# Fitting a minibinder to a Nocardia reductase

How does a small protein hold on to a surface where nonpolar side chains lie among charges and exposed backbone? It has to cover the greasy parts without stranding polar groups away from water. That is the problem posed by this site on a nitroreductase/quinone reductase family protein from Nocardia. All structures and binding outcomes here are computed predictions, not laboratory measurements.

Target sequence: MVIITTTGAKSGRAITNPLVYLPDGDRIVLIASNGGADKHPAWYFNLLADPELTLEVGSETYRGKAELVADPERTALYDRMVERLPGFAEYRDKTSREIPVFAVYRTS

Starting binder, 80 residues: MSIAEVLKEILGDPGAPENLVVKAMKILADNAENNRLGAPKEVVLALLRAILKNPRFKSYPKFSELKTAVEKLMKKVKAQ

Backbone model:
Amino acid sequence: MVIITTTGAKSGRAITNPLVYLPDGDRIVLIASNGGADKHPAWYFNLLADPELTLEVGSETYRGKAELVADPERTALYDRMVERLPGFAEYRDKTSREIPVFAVYRTS
Amino acid sequence: MSIAEVLKEILGDPGAPENLVVKAMKILADNAENNRLGAPKEVVLALLRAILKNPRFKSYPKFSELKTAVEKLMKKVKAQ
Repeated sequence: MVIITTTGAKSGRAITNPLVYLPDGDRIVLIASNGGADKHPAWYFNLLADPELTLEVGSETYRGKAELVADPERTALYDRMVERLPGFAEYRDKTSREIPVFAVYRTS
Repeated sequence: MSIAEVLKEILGDPGAPENLVVKAMKILADNAENNRLGAPKEVVLALLRAILKNPRFKSYPKFSELKTAVEKLMKKVKAQ
């Protein structure tokens, strides 16, 4: 589990969300599944507007920068999340929306 | 993000530290109306009750803060 803090795309305020994540070496992978809903989650738009965020993972708090992942890597990372959390397969099946995947790299 | 997804992660990850679990629960409780349930109402309530009864969480020094957040979230879920 990770807690992310993003800058609200409309408000400019700090917006805090608890999320599941996929660990991937030196980076954290965030999947904008929104539980299979047809709309992107608000934190997706926040990261597009300002890719810098704060991450709280385990006992650490640090700054990161999010980058959208293109196919075919996006699909490969999604498939790895399905292995970790099988419910993500259902989220992908529930929506025609292409589910965005971010890779987050530590900056501090 | 759905409420059910985070609750399942809290219950299923024994390595999540107390401060992260309590903070996540407070965020969910404070913003429940802005987040999808992600499962039937009854399933979400059952997950919340399971957190309250789980010996791991009951042993937290800050269990009273966790319990308050869970109860706040349960009230908001019931009102939906």

The binder faces the target with its first two helices and nearby loops. Each variant carries one substitution in the binder and is compared with the parent, the best design up to that point.

## The two helices over the target's strands

Can glutamate in place of Lys23 be regarded as beneficial for engaging the target?

Result: No, it is predicted to be highly detrimental. In the parent, this helix 2 lysine lies against target Ile3 and forms a salt bridge with target Glu56. The variant cannot be placed reliably on the target, plausibly because an attraction has become a repulsion between carboxylates.

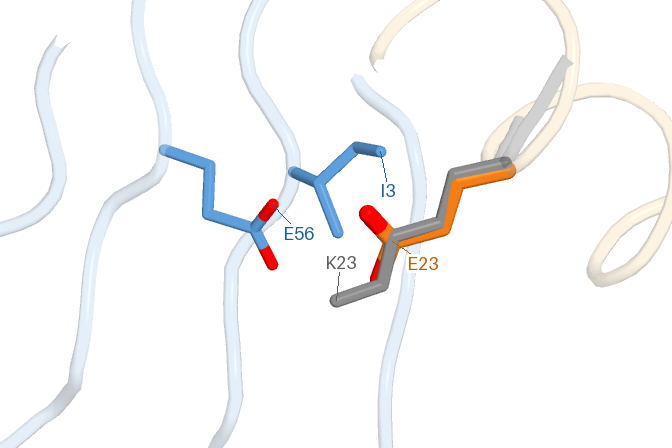
Glutamate (orange) in place of binder Lys23 (gray), with target Ile3 and Glu56 (blue). Each close-up shows one of several predicted models, with close polar atoms joined by dashes; the text follows the consensus of the predictions, so the two can differ.

Does the variant with isoleucine in place of Leu20 retain less affinity than the parent?

Result: Yes, it is predicted to retain less. Either side chain reaches from helix 2 to target Met1, Ile3 and Glu56, but binder Ala24 now loses touch with target Met1. Isoleucine branches closer to the backbone, which may alter how the helix settles.

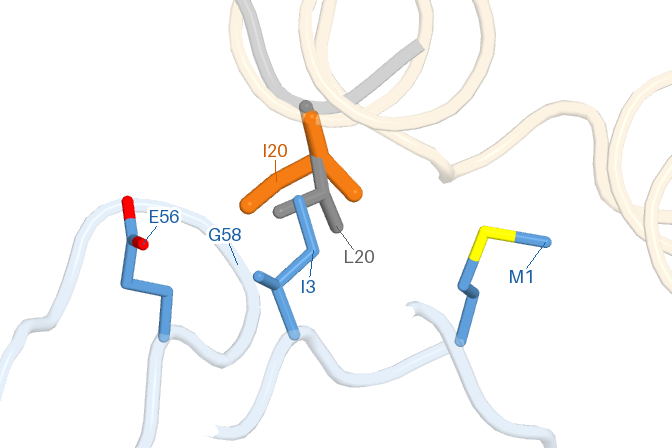
Isoleucine in place of binder Leu20, with target Met1, Ile3, Glu56 and Gly58.

Does tryptophan in place of Leu20 make the binder stickier?

Result: No, it is modelled as far less sticky. No dependable bound arrangement emerges. The space that leucine occupies among target Met1, Ile3 and Glu56 probably cannot accommodate a broad, rigid indole ring.

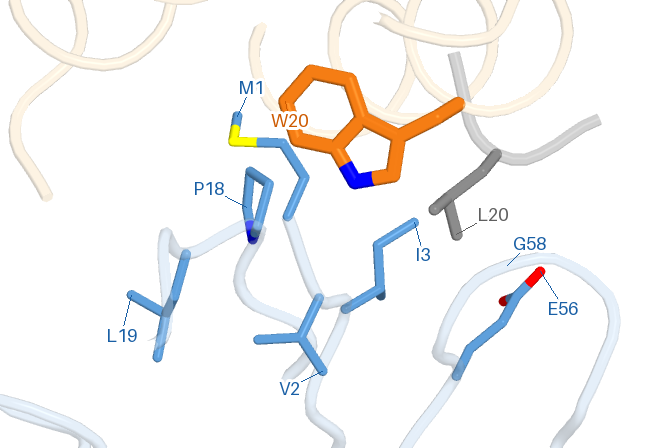
Tryptophan in place of binder Leu20, with target Met1, Ile3, Pro18 and Glu56.

Does alanine in place of Val6 reduce how well the binder holds on?

Result: Yes, the predicted hold is greatly reduced. Valine on helix 1 rests against target Pro18, whereas the variant's position on the target is uncertain. A lone methyl group is likely too short to cover the nonpolar proline ring.

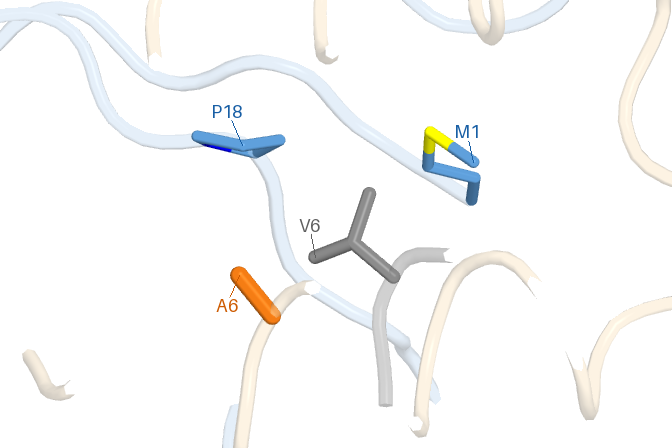
Alanine in place of binder Val6, with target Met1 and Pro18.

Is the variant with valine in place of Ile27 predicted to be the better binder?

Result: No, it is predicted to be worse. Isoleucine on helix 2 spans target Ile3, Thr16 and Pro18. Valine, one carbon smaller, keeps the latter two but no longer reaches Ile3, suggesting that the extra length provides useful hydrophobic coverage.

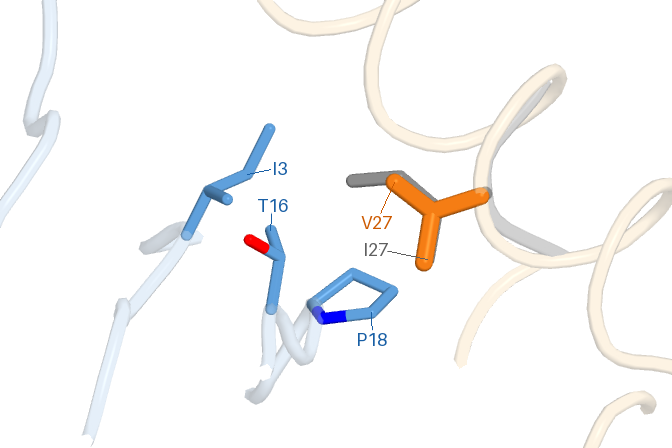
Valine in place of binder Ile27, with target Ile3, Thr16 and Pro18.

## The rim near target Tyr91, and beyond

True or false: aspartate in place of Glu5 would boost affinity.

Result: True, predicted affinity rises greatly, and this variant becomes the parent. The shorter acid on helix 1 still touches and hydrogen-bonds to target Tyr91, and now meets target Val20 too. Nearby, the backbone of binder Met1 gains hydrogen bonds to target Ser33 and Gly35, while binder Ser2 gains one to target Tyr91. Since the charge is unchanged, the likely benefit is a closer fit of the binder's whole N-terminus.

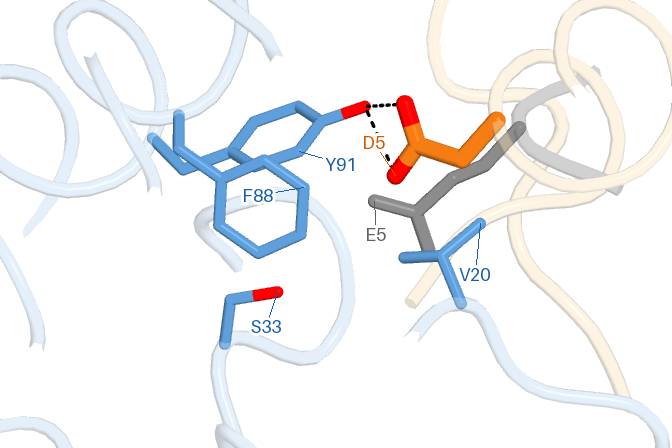
Aspartate in place of binder Glu5, with target Val20, Ser33, Phe88 and Tyr91.

Can isoleucine in place of Val77 be counted as beneficial?

Result: No, it is predicted to be inconsequential, and the parent keeps valine. Neither residue at this helix 5 position makes lasting contact with the target, so the added carbon presumably has nothing there to cover.

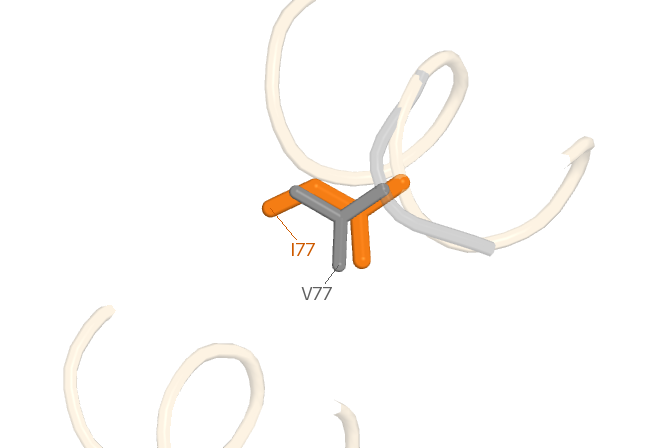
Isoleucine in place of binder Val77, with no target residue near enough to show.

Does the variant with glutamate in place of Arg36 retain less affinity than the parent?

Result: No, it is predicted to hold more, and it becomes the parent. The loop arginine touches target Gly35 and Ala37, but brings its positive charge close to target Lys94. Glutamate lies against target Asn34 and Ala37 and probably relieves that repulsion, although no salt bridge to the lysine appears.

Elsewhere, binder Val6 gains contact with target Leu19, and binder Ala24 with target Pro18. The backbone of binder Met1 trades its hydrogen bonds with target Ser33 and Gly35 for one with Asn34.

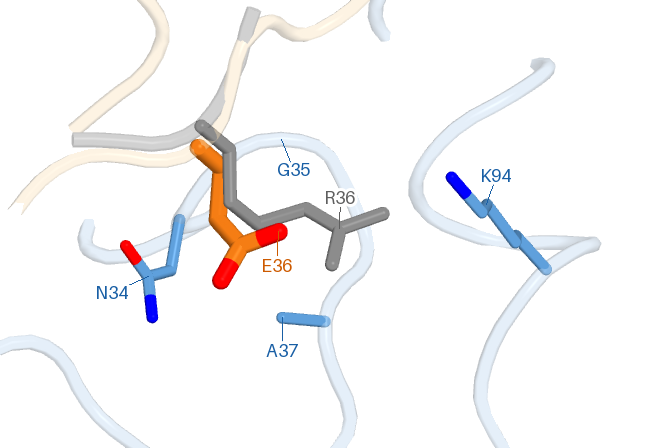
Glutamate in place of binder Arg36, with target Asn34, Gly35, Ala37 and Lys94.

## Helix 2 and the loop leading into it

Does methionine in place of Lys23 make the binder stickier?

Result: No, it is computed to be far less sticky. Methionine still lies against target Ile3 and Glu56 but cannot form the salt bridge. Among other shifts, binder Val6 leaves target Leu19 and the backbone of binder Gly38 loses a hydrogen bond to target Tyr91. With neutral and acidic replacements both faring badly, the positive charge appears to matter.

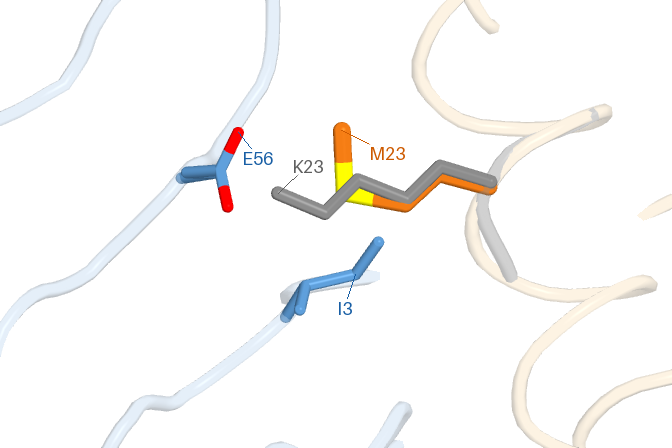
Methionine in place of binder Lys23, with target Ile3 and Glu56.

May I ask whether leucine in place of Pro17 reduces the binder's hold?

Result: Yes, the modelled hold is much reduced. Proline sits against target Gly58, which leucine only grazes, and the backbone of binder Met1 loses its hydrogen bond to target Asn34. Proline's ring restricts the backbone, so it may keep this loop shaped to meet the target.

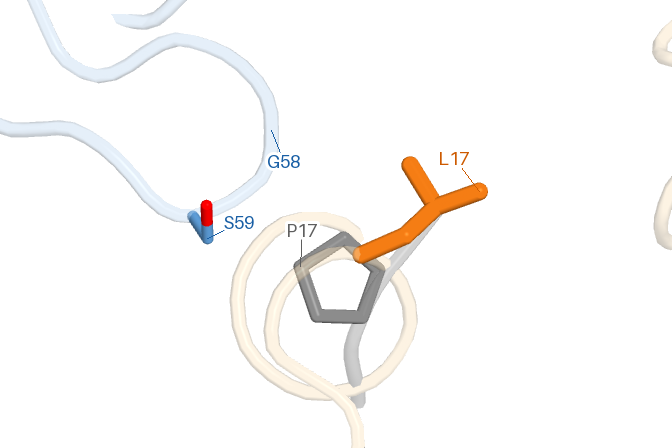
Leucine in place of binder Pro17, with target Gly58 and Ser59.

Is the variant with methionine in place of Ala24 predicted to be the better binder?

Result: No, it is predicted to be far worse. Methionine adds target Ile3 to alanine's contacts with target Met1 and Pro18. However, binder Val6 loses both target Pro18 and Leu19, and the hydrogen bonds at the binder's N-terminus rearrange. The longer side chain seems to win its contact by crowding out helix 1.

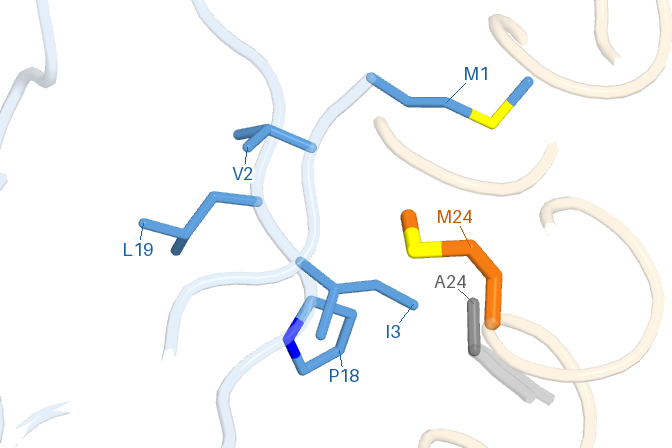
Methionine in place of binder Ala24, with target Met1, Ile3, Pro18 and Leu19.

## Helix 1 and the loops at the edge

True or false: methionine in place of Glu9 would boost affinity.

Result: False; predicted affinity goes down. Both residues touch target Met1 and Val20 from helix 1. Methionine also reaches target Leu85, but gives up the parent's salt bridge with target Arg84. The added nonpolar contact apparently does not repay the lost charge pair.

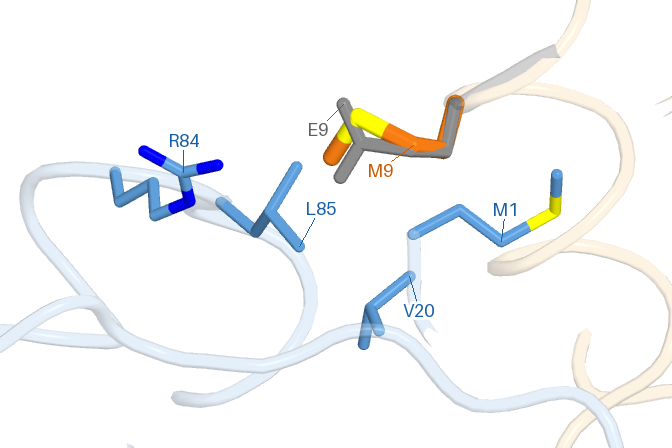
Methionine in place of binder Glu9, with target Met1, Val20, Arg84 and Leu85.

Can serine in place of the binder's Met1 be regarded as beneficial?

Result: Yes, it is predicted to be beneficial, and the substitution joins the parent. Methionine touches target Pro18 and Leu19. Serine keeps Leu19, adds a hydrogen bond to the backbone of target Val20, and moves its own backbone hydrogen bond from target Asn34 to Ser33. A small hydroxyl-bearing residue seems to suit this exposed backbone, even though binder Gly38 loses its bond to target Tyr91.

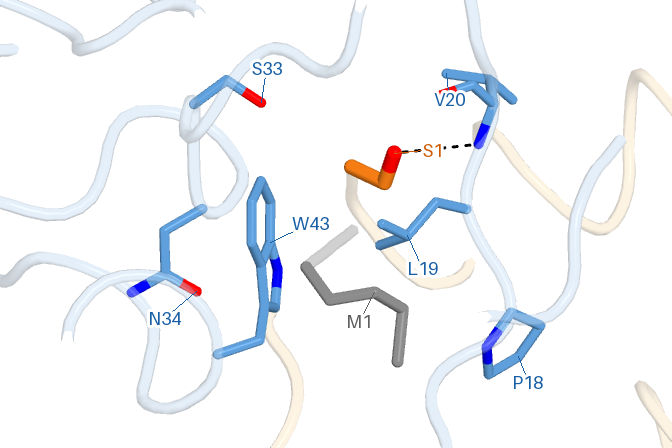
Serine in place of binder Met1, with target Pro18, Leu19, Val20, Ser33 and Asn34.

Does the variant with tyrosine in place of Asn35 retain less affinity than the parent?

Result: No, its predicted affinity is about the same, and it is not carried forward. The loop asparagine has no regular partner on the target, whereas tyrosine hydrogen-bonds to target Asn17. Meanwhile, binder Val6 parts from target Leu19 and binder Glu36 from target Asn34, so gain and losses may cancel.

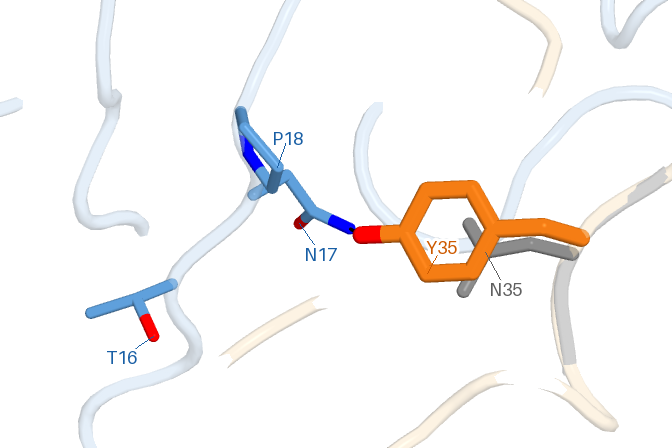
Tyrosine in place of binder Asn35, with target Thr16, Asn17 and Pro18.

## The surface around target Pro18 and Val20

Does valine in place of Ala24 make the binder stickier?

Result: No, it is expected to be less sticky. In this parent, alanine already meets target Met1, Ile3 and Pro18, and valine finds no new partner. Binder Val6 loses target Pro18, and binder Lys23 lies less snugly against target Glu56. Even modest extra bulk appears to unsettle the neighbours.

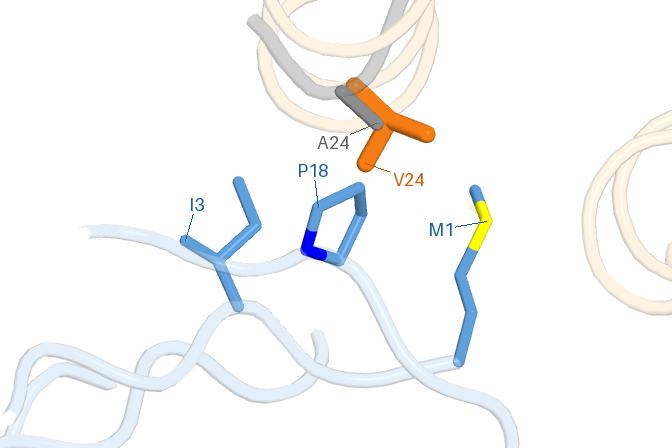
Valine in place of binder Ala24, with target Met1, Ile3 and Pro18.

Does tyrosine in place of Ala24 reduce how well the binder holds on?

Result: Yes, the predicted hold drops sharply. Tyrosine keeps target Met1 and Ile3 but loses Pro18. Binder Leu20 shifts from target Met1 to Gly58, binder Pro17 and Val6 lose target Gly58 and Leu19 respectively, and binder Glu9 picks up target Met1. Such reshuffling suggests that the ring has no room.

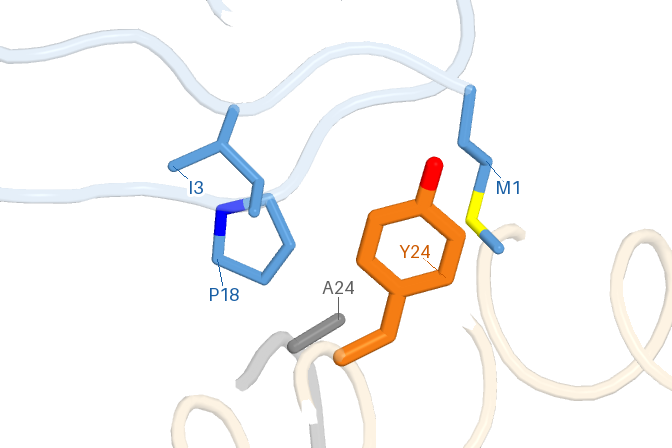
Tyrosine in place of binder Ala24, with target Met1, Ile3 and Pro18.

Is the variant with proline in place of Asp5 predicted to be the better binder?

Result: No, it is predicted to be comparable, so aspartate stays. Proline, often tolerated near the start of a helix, touches target Phe88 as well as Val20 and Tyr91. Aspartate's hydrogen bond to that tyrosine disappears, while the backbone of binder Gly38 gains one. Binder Ser1 loses its contacts with target Leu19, Val20 and Ser33, which may offset the wider nonpolar coverage.

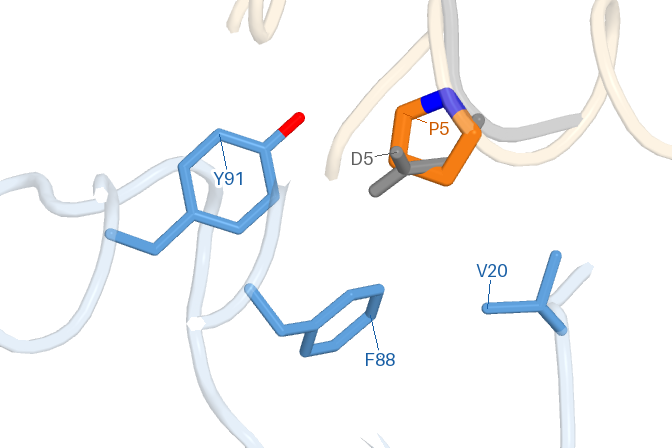
Proline in place of binder Asp5, with target Val20, Phe88 and Tyr91.

## The interface as a whole

The best design of the series has serine in place of Met1, aspartate in place of Glu5 and glutamate in place of Arg36. It is predicted to bind far better than the start, and its interface is modelled with confidence.

Final sequence: SSIADVLKEILGDPGAPENLVVKAMKILADNAENNELGAPKEVVLALLRAILKNPRFKSYPKFSELKTAVEKLMKKVKAQ

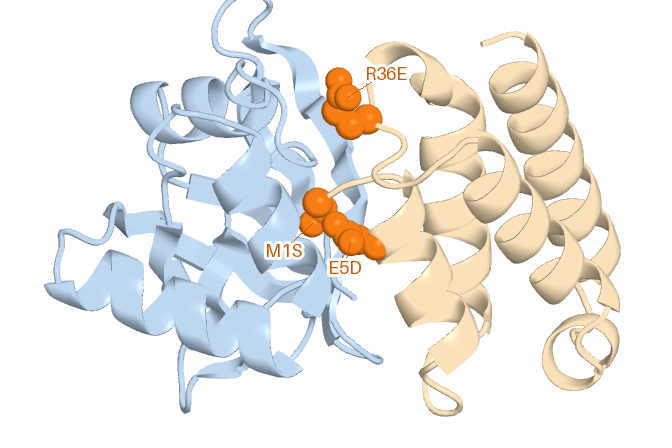
The final complex, with the target pale blue, the binder pale orange and the side chains that differ from the start as orange spheres.

What, then, does this target want? Over its Met1, Ile3 and Pro18, the predictions favor closely sized nonpolar residues: binder Val6, Leu20, Ala24 and Ile27, with binder Pro17 alongside at target Gly58. They disfavor trimming positions 6 or 27, rebranching or enlarging 20, putting leucine at 17, and every enlargement tried at 24.

Around that centre, they favor complementary charges, with binder Lys23 facing target Glu56, binder Glu9 facing target Arg84, and glutamate over arginine at binder position 36, toward target Lys94. At the binder's N-terminus they favor short polar residues, Ser1 and Asp5, for hydrogen bonds to target Val20, Ser33 and Tyr91, though proline does about as well at position 5. They argue against giving up a salt bridge for nonpolar contact, or adding bulk that displaces a well-seated neighbour.